Scientist: The target is a VapC family toxin from a Bradyrhizobium type II toxin-antitoxin system: MAKKPDSDCSCVIDTSGLHELANATGNLKAALIARLEDGTIGVPSWALQELRDLYEDDADELAPYIVKKIQLSTHVEVRAARITEELNLGFSRGAYDNHVELHTASVALNKGYTVLTSANNLAAYDGMDCAVMDLADWVENAA

The starting design is an 81-residue minibinder: NELKKEFGGPNVYILRSDSGITFVIIVRDKKFTINSDKSKSKISDEDLDKIKKIAEFLKDNADSIPPIEISFSEFIEKYLN

In silico complex, binder last:
């Protein structure tokens, strides 16, 4: 099914979101797959790579549906570093890096997208000042 | 507003390791923050040691080194040797 990508992307999904999507069922999964296929949900290359590293079967299942792919850029990397600085994260303070979430939030802030993630990962975005929702809530509110 | 001001601001240094990992160092008020585009578990001890040495140098010399995008090897050759 052909897709016109530039007018439709409004969301960006992280690794936890992709994993939950792959393991969703029924009408929820069908709705989310349709949003992958029409480009509404953008998939960052770093999130898909982490999904493939952790859950190769999930990545293989979802890859054919992904139309809108988001690549790293200098703008994304610098914005992620600014978020790291503002929240006192990063290596210099002994803190854990959370590179997928930081770079996903960076894209969301740069483009005005909503981040899609799993319910149990929402807290990873605390203080990042981006719009974030879990998958089920997003589908329900879009109706 | 703050989105448009964050790109390439002062005291931002982009360092690329020989293994292809991008680190961004921000120096502010005699402190630094290091961010990377890979998880910590994928970063070698050698790269971690190098980036920490580079960041310590930048912390002390930020006023004399403009924002730059450079490899570890080029930075070390130019500023640390």
């Amino acid at each position: 099914m052909a897709k016109k990508p530039d007018s439709d992307c409004s969301c960006v999904i992280d690794t936890s979101g992709l994993h939950e999507l792959a393991n969703a069922t029924g009408n929820l999964k069908a709705a989310l797959i349709a949003r992958l296929e029409d480009g509404t949900i953008g998939v960052p290359s770093w999130a898909l790579q982490e999904l493939r590293d952790l859950y190769e079967d999930d990545a293989d299942e979802l890859a054919p549906y992904i139309v809108k792919k988001i690549q790293l850029s200098t703008h994304v990397e610098v914005r992620a570093a600014r978020i790291t600085e503002e929240l006192n994260l990063g290596f210099s303070r002994g803190a854990y890096d959370n590179h997928v979430e930081l770079h996903t939030a960076s894209v969301a802030l740069n483009k005005g997208y909503t981040v899609l993630t799993s319910a149990n990962n929402l807290a990873a975005y605390d203080g990042m000042d981006c719009a974030v929702m879990d998958l089920a809530d997003w589908v329900e509110n879009a109706a | 507003n703050e989105l448009k001001k964050e790109f390439g601001g002062p005291n931002v240094y982009i360092l690329r390791s020989d293994s292809g990992i991008t680190f961004v160092i921000i120096v502010r008020d005699k402190k630094f923050t290091i961010n990377s585009d890979k998880s910590k578990s994928k970063i070698s001890d050698e790269d971690l040691d190098k980036i920490k040495k580079i960041a310590e140098f930048l912390k002390d010399n930020a006023d004399s080194i403009p924002p730059i995008e450079i490899s570890f090897s080029e930075f070390i050759e130019k500023y640390l040797n």

How does it sit?

Colleague: All structures and binding effects here are predictions, not experimental results. The binder's strands lie against the target helix carrying E77, V78, A81, T84 and E85. Binder residues F23, I34, K40 and L48 gather around F91 in a target loop.

Scientist: Binder D37 touches target L72 and sits near the like-charged E77. What does D37L do?

Colleague: The predicted effect is neutral, so it is not kept. Leucine reaches target W46 and H103, but losses elsewhere, including binder K42's salt bridge to target D53, may offset that.

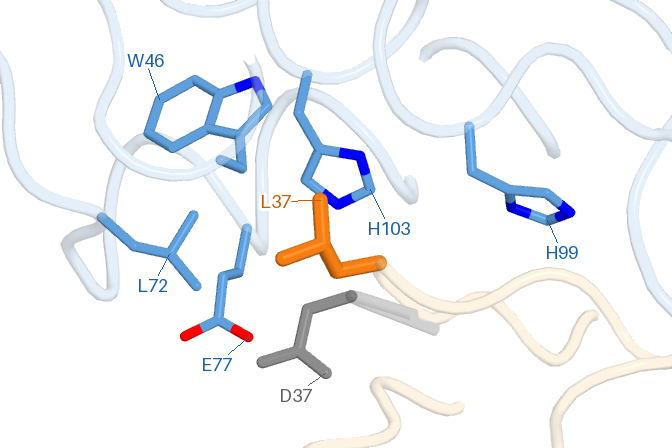
D37L near target W46, L72, E77 and H103, with the old side chain gray, the new one orange and target residues blue. Only one of the repeated predictions is pictured each time, with dashes for its possible hydrogen bonds; the text follows the consensus of the predictions, so the two can differ.

Scientist: And R16N, replacing a salt bridge to target E77?

Colleague: The modelled interface deteriorates sharply, leaving no reliable placement. Short, neutral asparagine probably cannot replace that charge pairing.

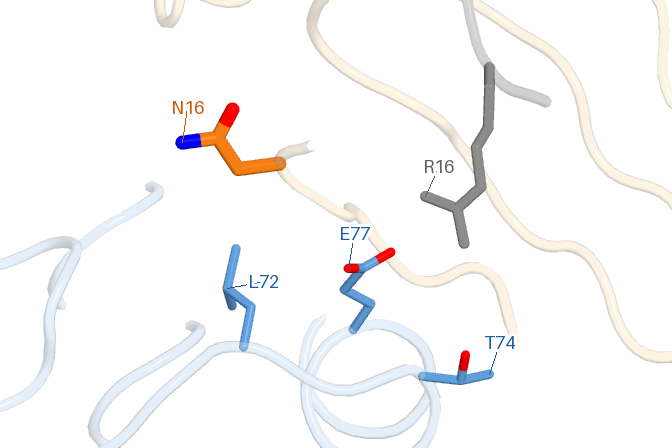
R16N overlaid on the earlier pose, with target L72, T74 and E77.

Scientist: Binder T33 touches target T84 and E85, K40 meets target F91 and D97, and K42 pairs with target D53. What about T33P, K40R and K42Y?

Colleague: They are predicted to weaken binding greatly, and the pose becomes uncertain. Proline may disrupt the strand, and tyrosine removes a charge, but the effects cannot be separated.

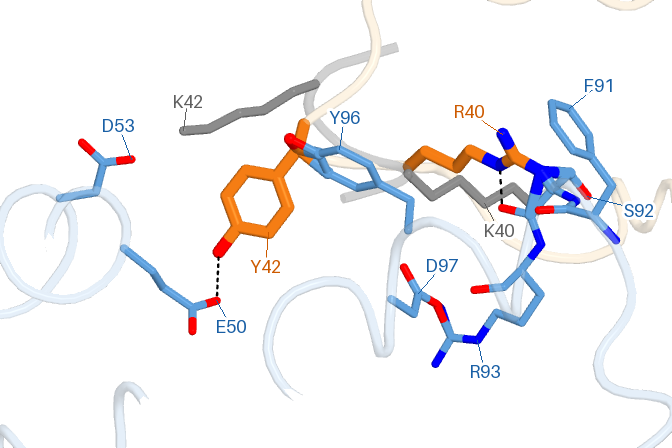
K40R and K42Y with target D53, F91 and D97.

Scientist: Suppose T33V accompanies F32L, whose phenylalanine rests on target S92?

Colleague: The modelled interface is about as good, and neither is retained. Valine preserves the contacts of the similarly shaped threonine, while leucine only grazes target S92.

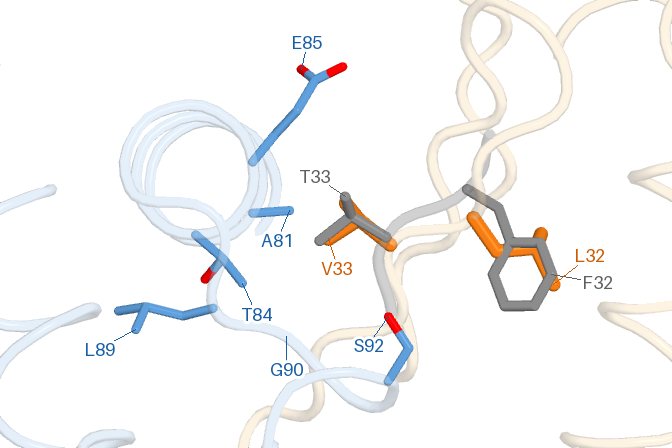
T33V and F32L with target T84, E85 and S92.

Scientist: How about F32Y with E6R, where glutamate just brushes target R79?

Colleague: The predicted effect is strongly negative, with no dependable pose. Arginine might repel target R79, or tyrosine's hydroxyl might fit poorly.

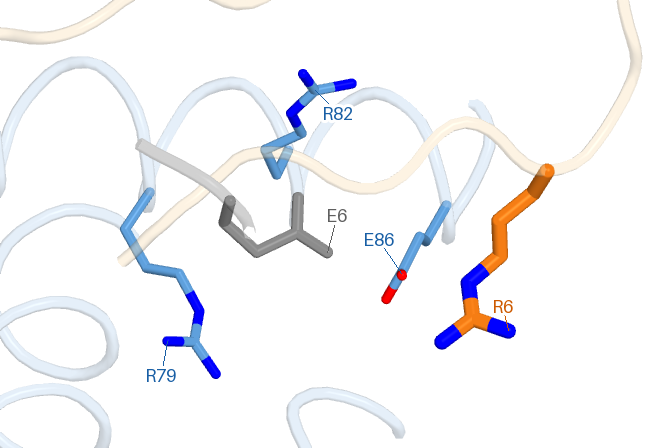
E6R overlaid on the earlier pose, with target R79, R82 and E86.

Scientist: Binder I34 lies against target F91, and S39 skims target D97 and H99. What follows from I34N and S39D?

Colleague: Predicted binding weakens drastically, and placement is unclear. Plausibly, asparagine removes hydrophobic cover from target F91 while aspartate repels target D97.

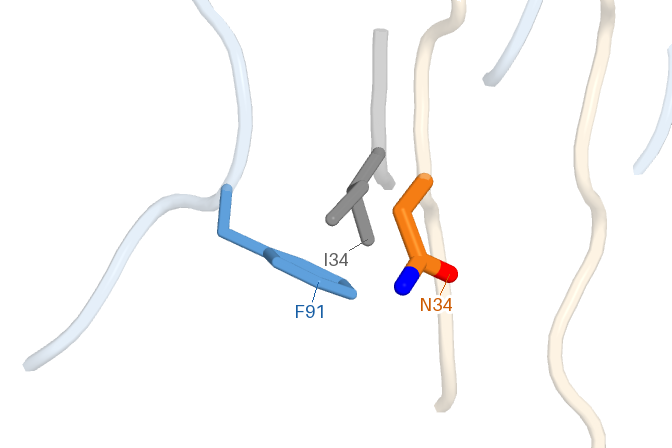
I34N with target F91.

Scientist: And S36Y, at a serine lightly touching target F91, H99 and H103?

Colleague: The modelled interface deteriorates severely. No convincing pose emerges, perhaps because there is no room for a ring.

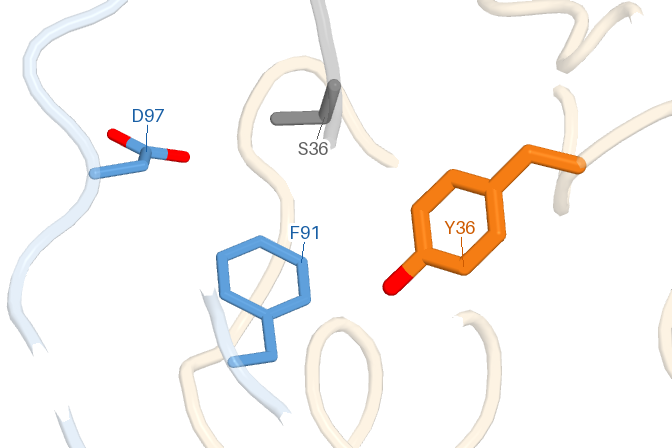
S36Y overlaid on the earlier pose, with target F91 and D97.

Scientist: This round combines V12A, T22S and K40I, at positions touching target V78, E77 and F91 respectively. What happens?

Colleague: The predicted effect is heavily negative, and docking is uncertain. Alanine may cover target V78 too poorly, though this round cannot isolate that.

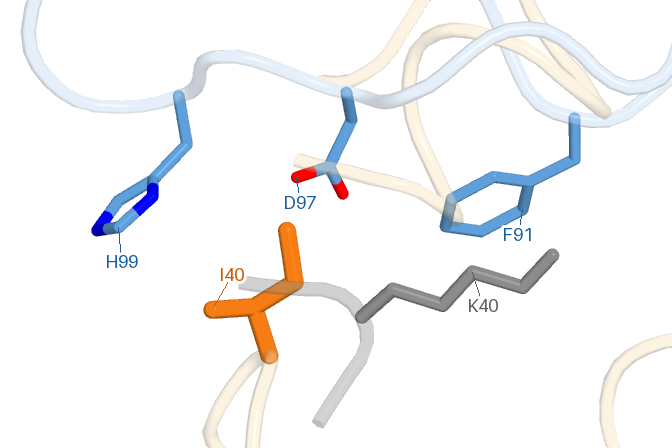
K40I overlaid on the earlier pose, with target F91, D97 and H99.

Scientist: What about K40V and L48F, both at contacts with target F91?

Colleague: Predicted binding is essentially unchanged, so the starting design stays. Both new residues reach target R93, but valine leaves target F91, possibly an even trade.

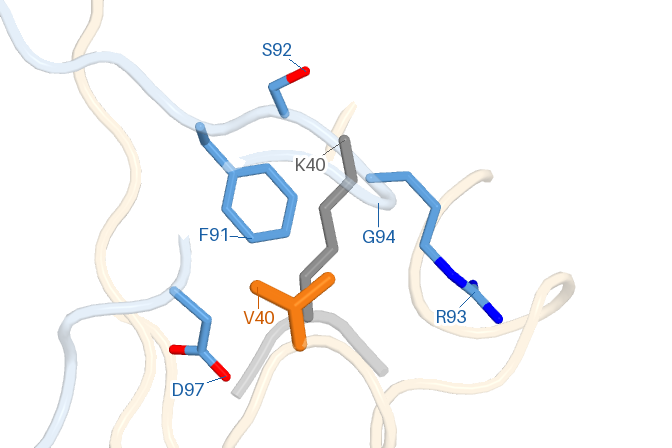
K40V with target F91, R93 and D97.

Scientist: Binder N35 touches target A81 and hydrogen-bonds to target T84. What does N35S do?

Colleague: The modelled interface improves, making this the best design so far. Serine loses that bond but keeps both neighbours and adds target Y96, which also gains a backbone hydrogen bond with binder S36. The smaller side chain may let the target loop settle closer.

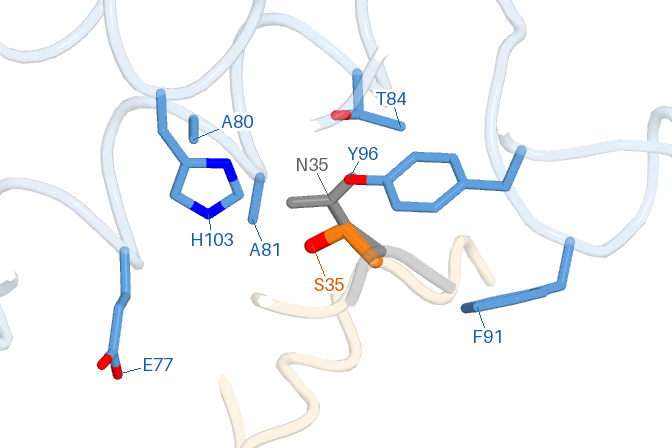
N35S with target A81, T84 and Y96.

Scientist: On that background, what about T22S and K40I, at the contacts with target E77 and F91?

Colleague: Predicted binding holds level, and the pair is set aside. Serine hydrogen-bonds to target E77, and isoleucine maintains contact with target F91. This hints that V12A hurt earlier, though the background differs.

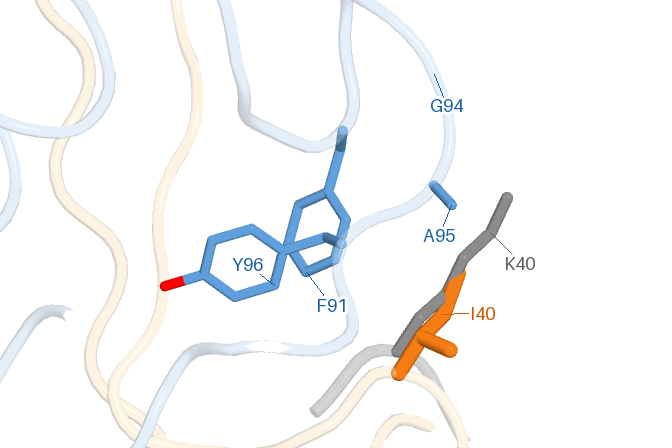
K40I with target F91, G94 and Y96.

Scientist: Binder G9 has no steady contact, while V24 sits against target E77 and A81. How do G9Y and V24M fare?

Colleague: They are predicted to weaken binding substantially, with no trustworthy pose. Methionine may crowd the target helix, or the binder loop may need glycine's flexibility.

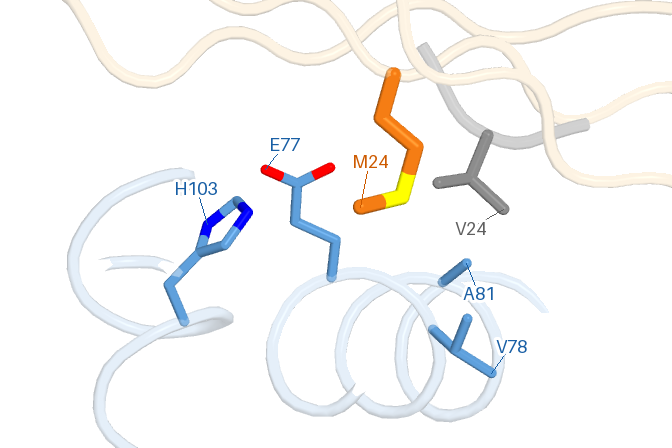
V24M with target E77, V78 and A81.

Scientist: And V12I with S39K? The valine touches target V78, and the serine grazes target Y96 and H99.

Colleague: The predicted effect is positive, and both carry forward. Isoleucine stays on target V78, lysine lies against target H99, and binder K40 gains a hydrogen bond to target G94's backbone. Fuller packing at either position could explain it.

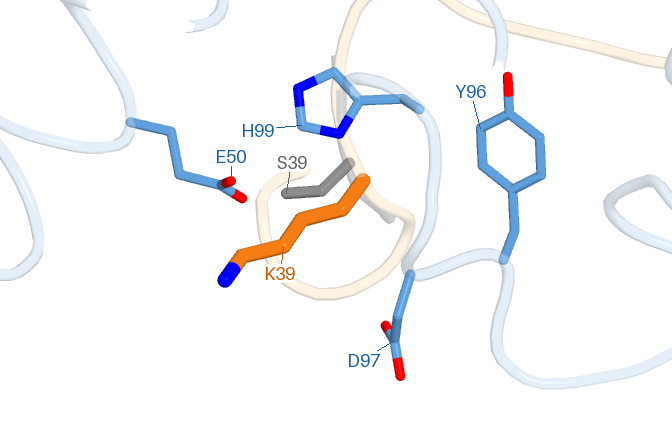
S39K with target E50, Y96 and H99.

Scientist: Binder I26 contacts target A81, R82 and E85, K39 touches target H99, and K40 bonds to the target loop's backbone. What of I26Y, K39D and K40Q?

Colleague: The modelled interface deteriorates greatly, and the pose is unresolved. Tyrosine may be too bulky, and aspartate may suit the acidic surroundings poorly, but no mutation is isolated.

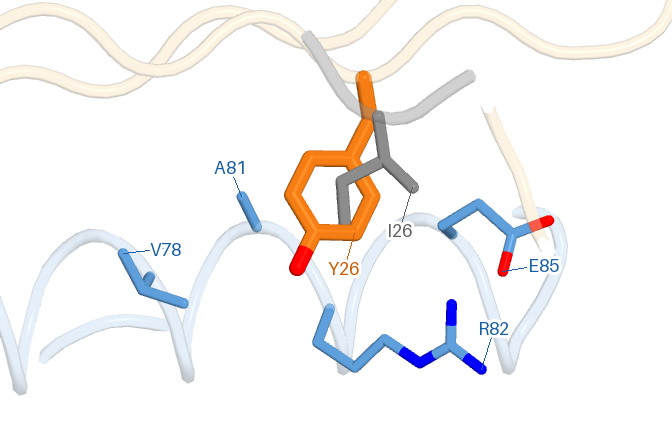
I26Y with target A81, R82 and E85.

Scientist: What about K40I alone? Here lysine hydrogen-bonds to the backbone of target F91 and G94 and touches target A95.

Colleague: It is predicted to weaken binding. Isoleucine rests on target F91 and keeps the main-chain bond to target Y96, but losing lysine's hydrogen bonds probably costs more here.

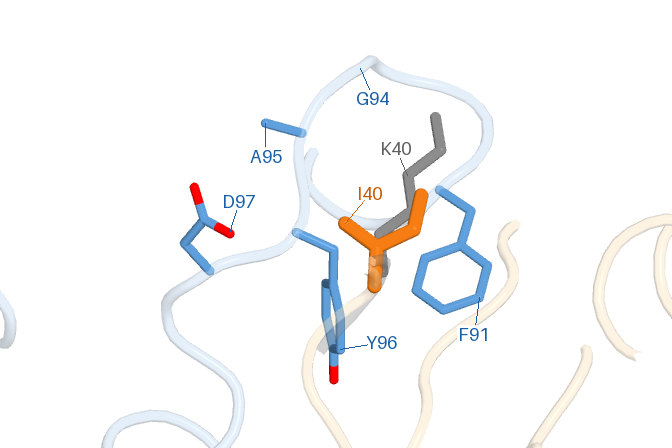
K40I with target F91, G94 and A95.

Scientist: And I14F, T22E and D37E, at residues touching target V78, E77 and L72 respectively?

Colleague: There is a large negative predicted effect. Binder E22 sits near target E77, making repulsion a likely contributor. Phenylalanine meets target T74 and V78 as binder I12 loses the latter, while binder E37 still touches target L72.

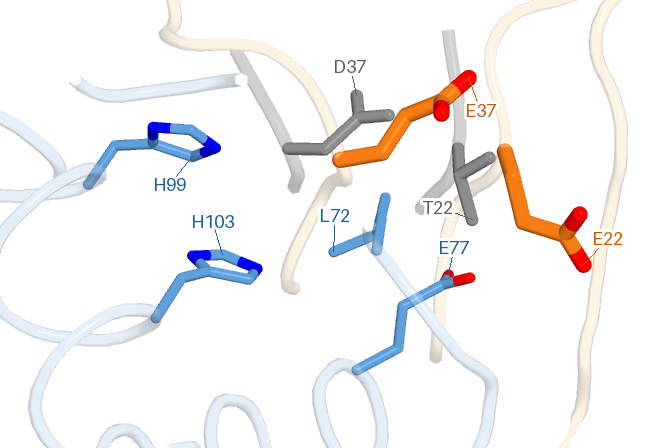
D37E and T22E with target L72 and E77.

Scientist: How do I14L, T22S and K40I fare, changing the contacts with target V78, E77 and the loop backbone?

Colleague: Together they are predicted to strengthen binding, and all are kept. Serine hydrogen-bonds to target E77, and isoleucine meets target F91. Leucine hardly touches the target, but binder E2 now reaches target T74, H75 and V78. Since the other mutations brought no gain earlier, I14L may permit a better seating, though it is never tested alone.

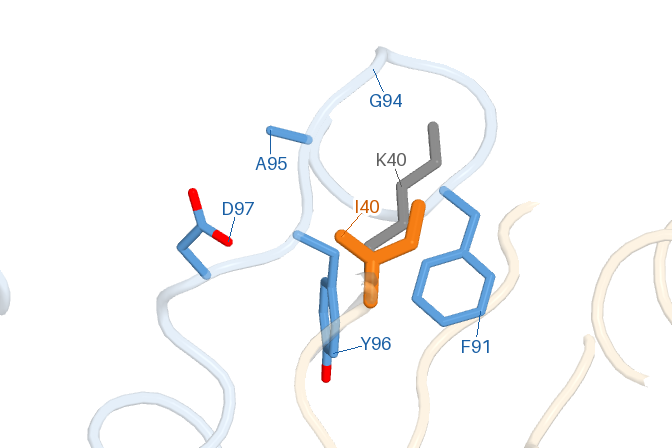
K40I with target F91, A95 and Y96.

Scientist: Binder R28 forms a salt bridge with target E85 while lying near the like-charged target R82, and binder E69 only brushes target T74. What about R28Y and E69V?

Colleague: The modelled interface deteriorates steeply, with no settled placement, so neither is kept. Losing the salt bridge may outweigh any relief from repulsion, though the valine could also contribute.

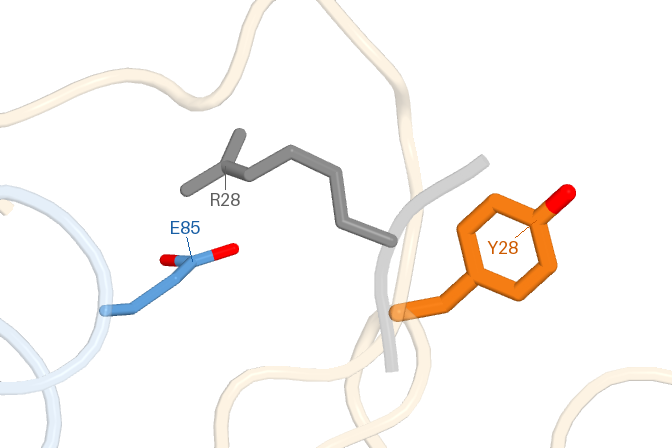
R28Y overlaid on the earlier pose, with target E85.

Scientist: Which design is best overall?

Colleague: The one carrying V12I, I14L, T22S, N35S, S39K and K40I, whose interface is confidently modelled and far better than the starting one: NELKKEFGGPNIYLLRSDSGISFVIIVRDKKFTISSDKKISKISDEDLDKIKKIAEFLKDNADSIPPIEISFSEFIEKYLN

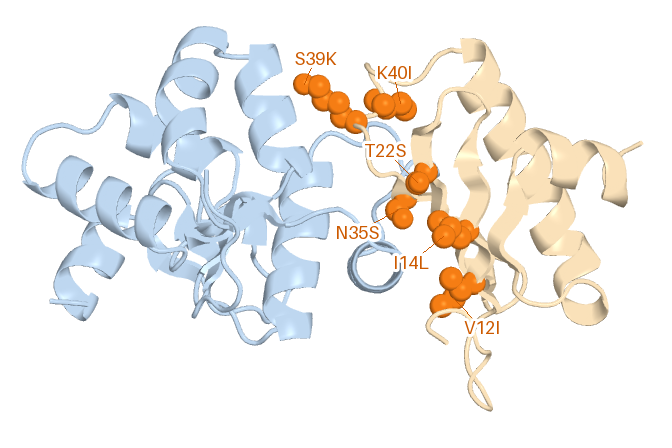
The final complex, with the target pale blue, the binder pale orange and side chains differing from the start as orange spheres.

Scientist: So what does this target want from a binder?

Colleague: The predictions favor aliphatic side chains at binder positions 12, 24 and 26 against the target helix around V78 and A81. They also favor a hydrophobic cradle for target F91, formed by binder F23, I34, I40, I43 and L48, although isoleucine's value at 40 depends on context. Small serines at binder 35 and 36 appear to leave room for target Y96.

Around that core, target acids take complementary partners: binder S22 hydrogen-bonds to target E77, while binder R28, K39 and K42 form salt bridges with target E85, E50 and D53 respectively.

The predictions argue against asparagine at binder 16 and tyrosine at 36. Less certainly, because those mutations come in combinations, they disfavor acids at binder 22 or 39, proline at 33, a polar residue at 34, loss of the charge at 28 and extra bulk at 24 or 26.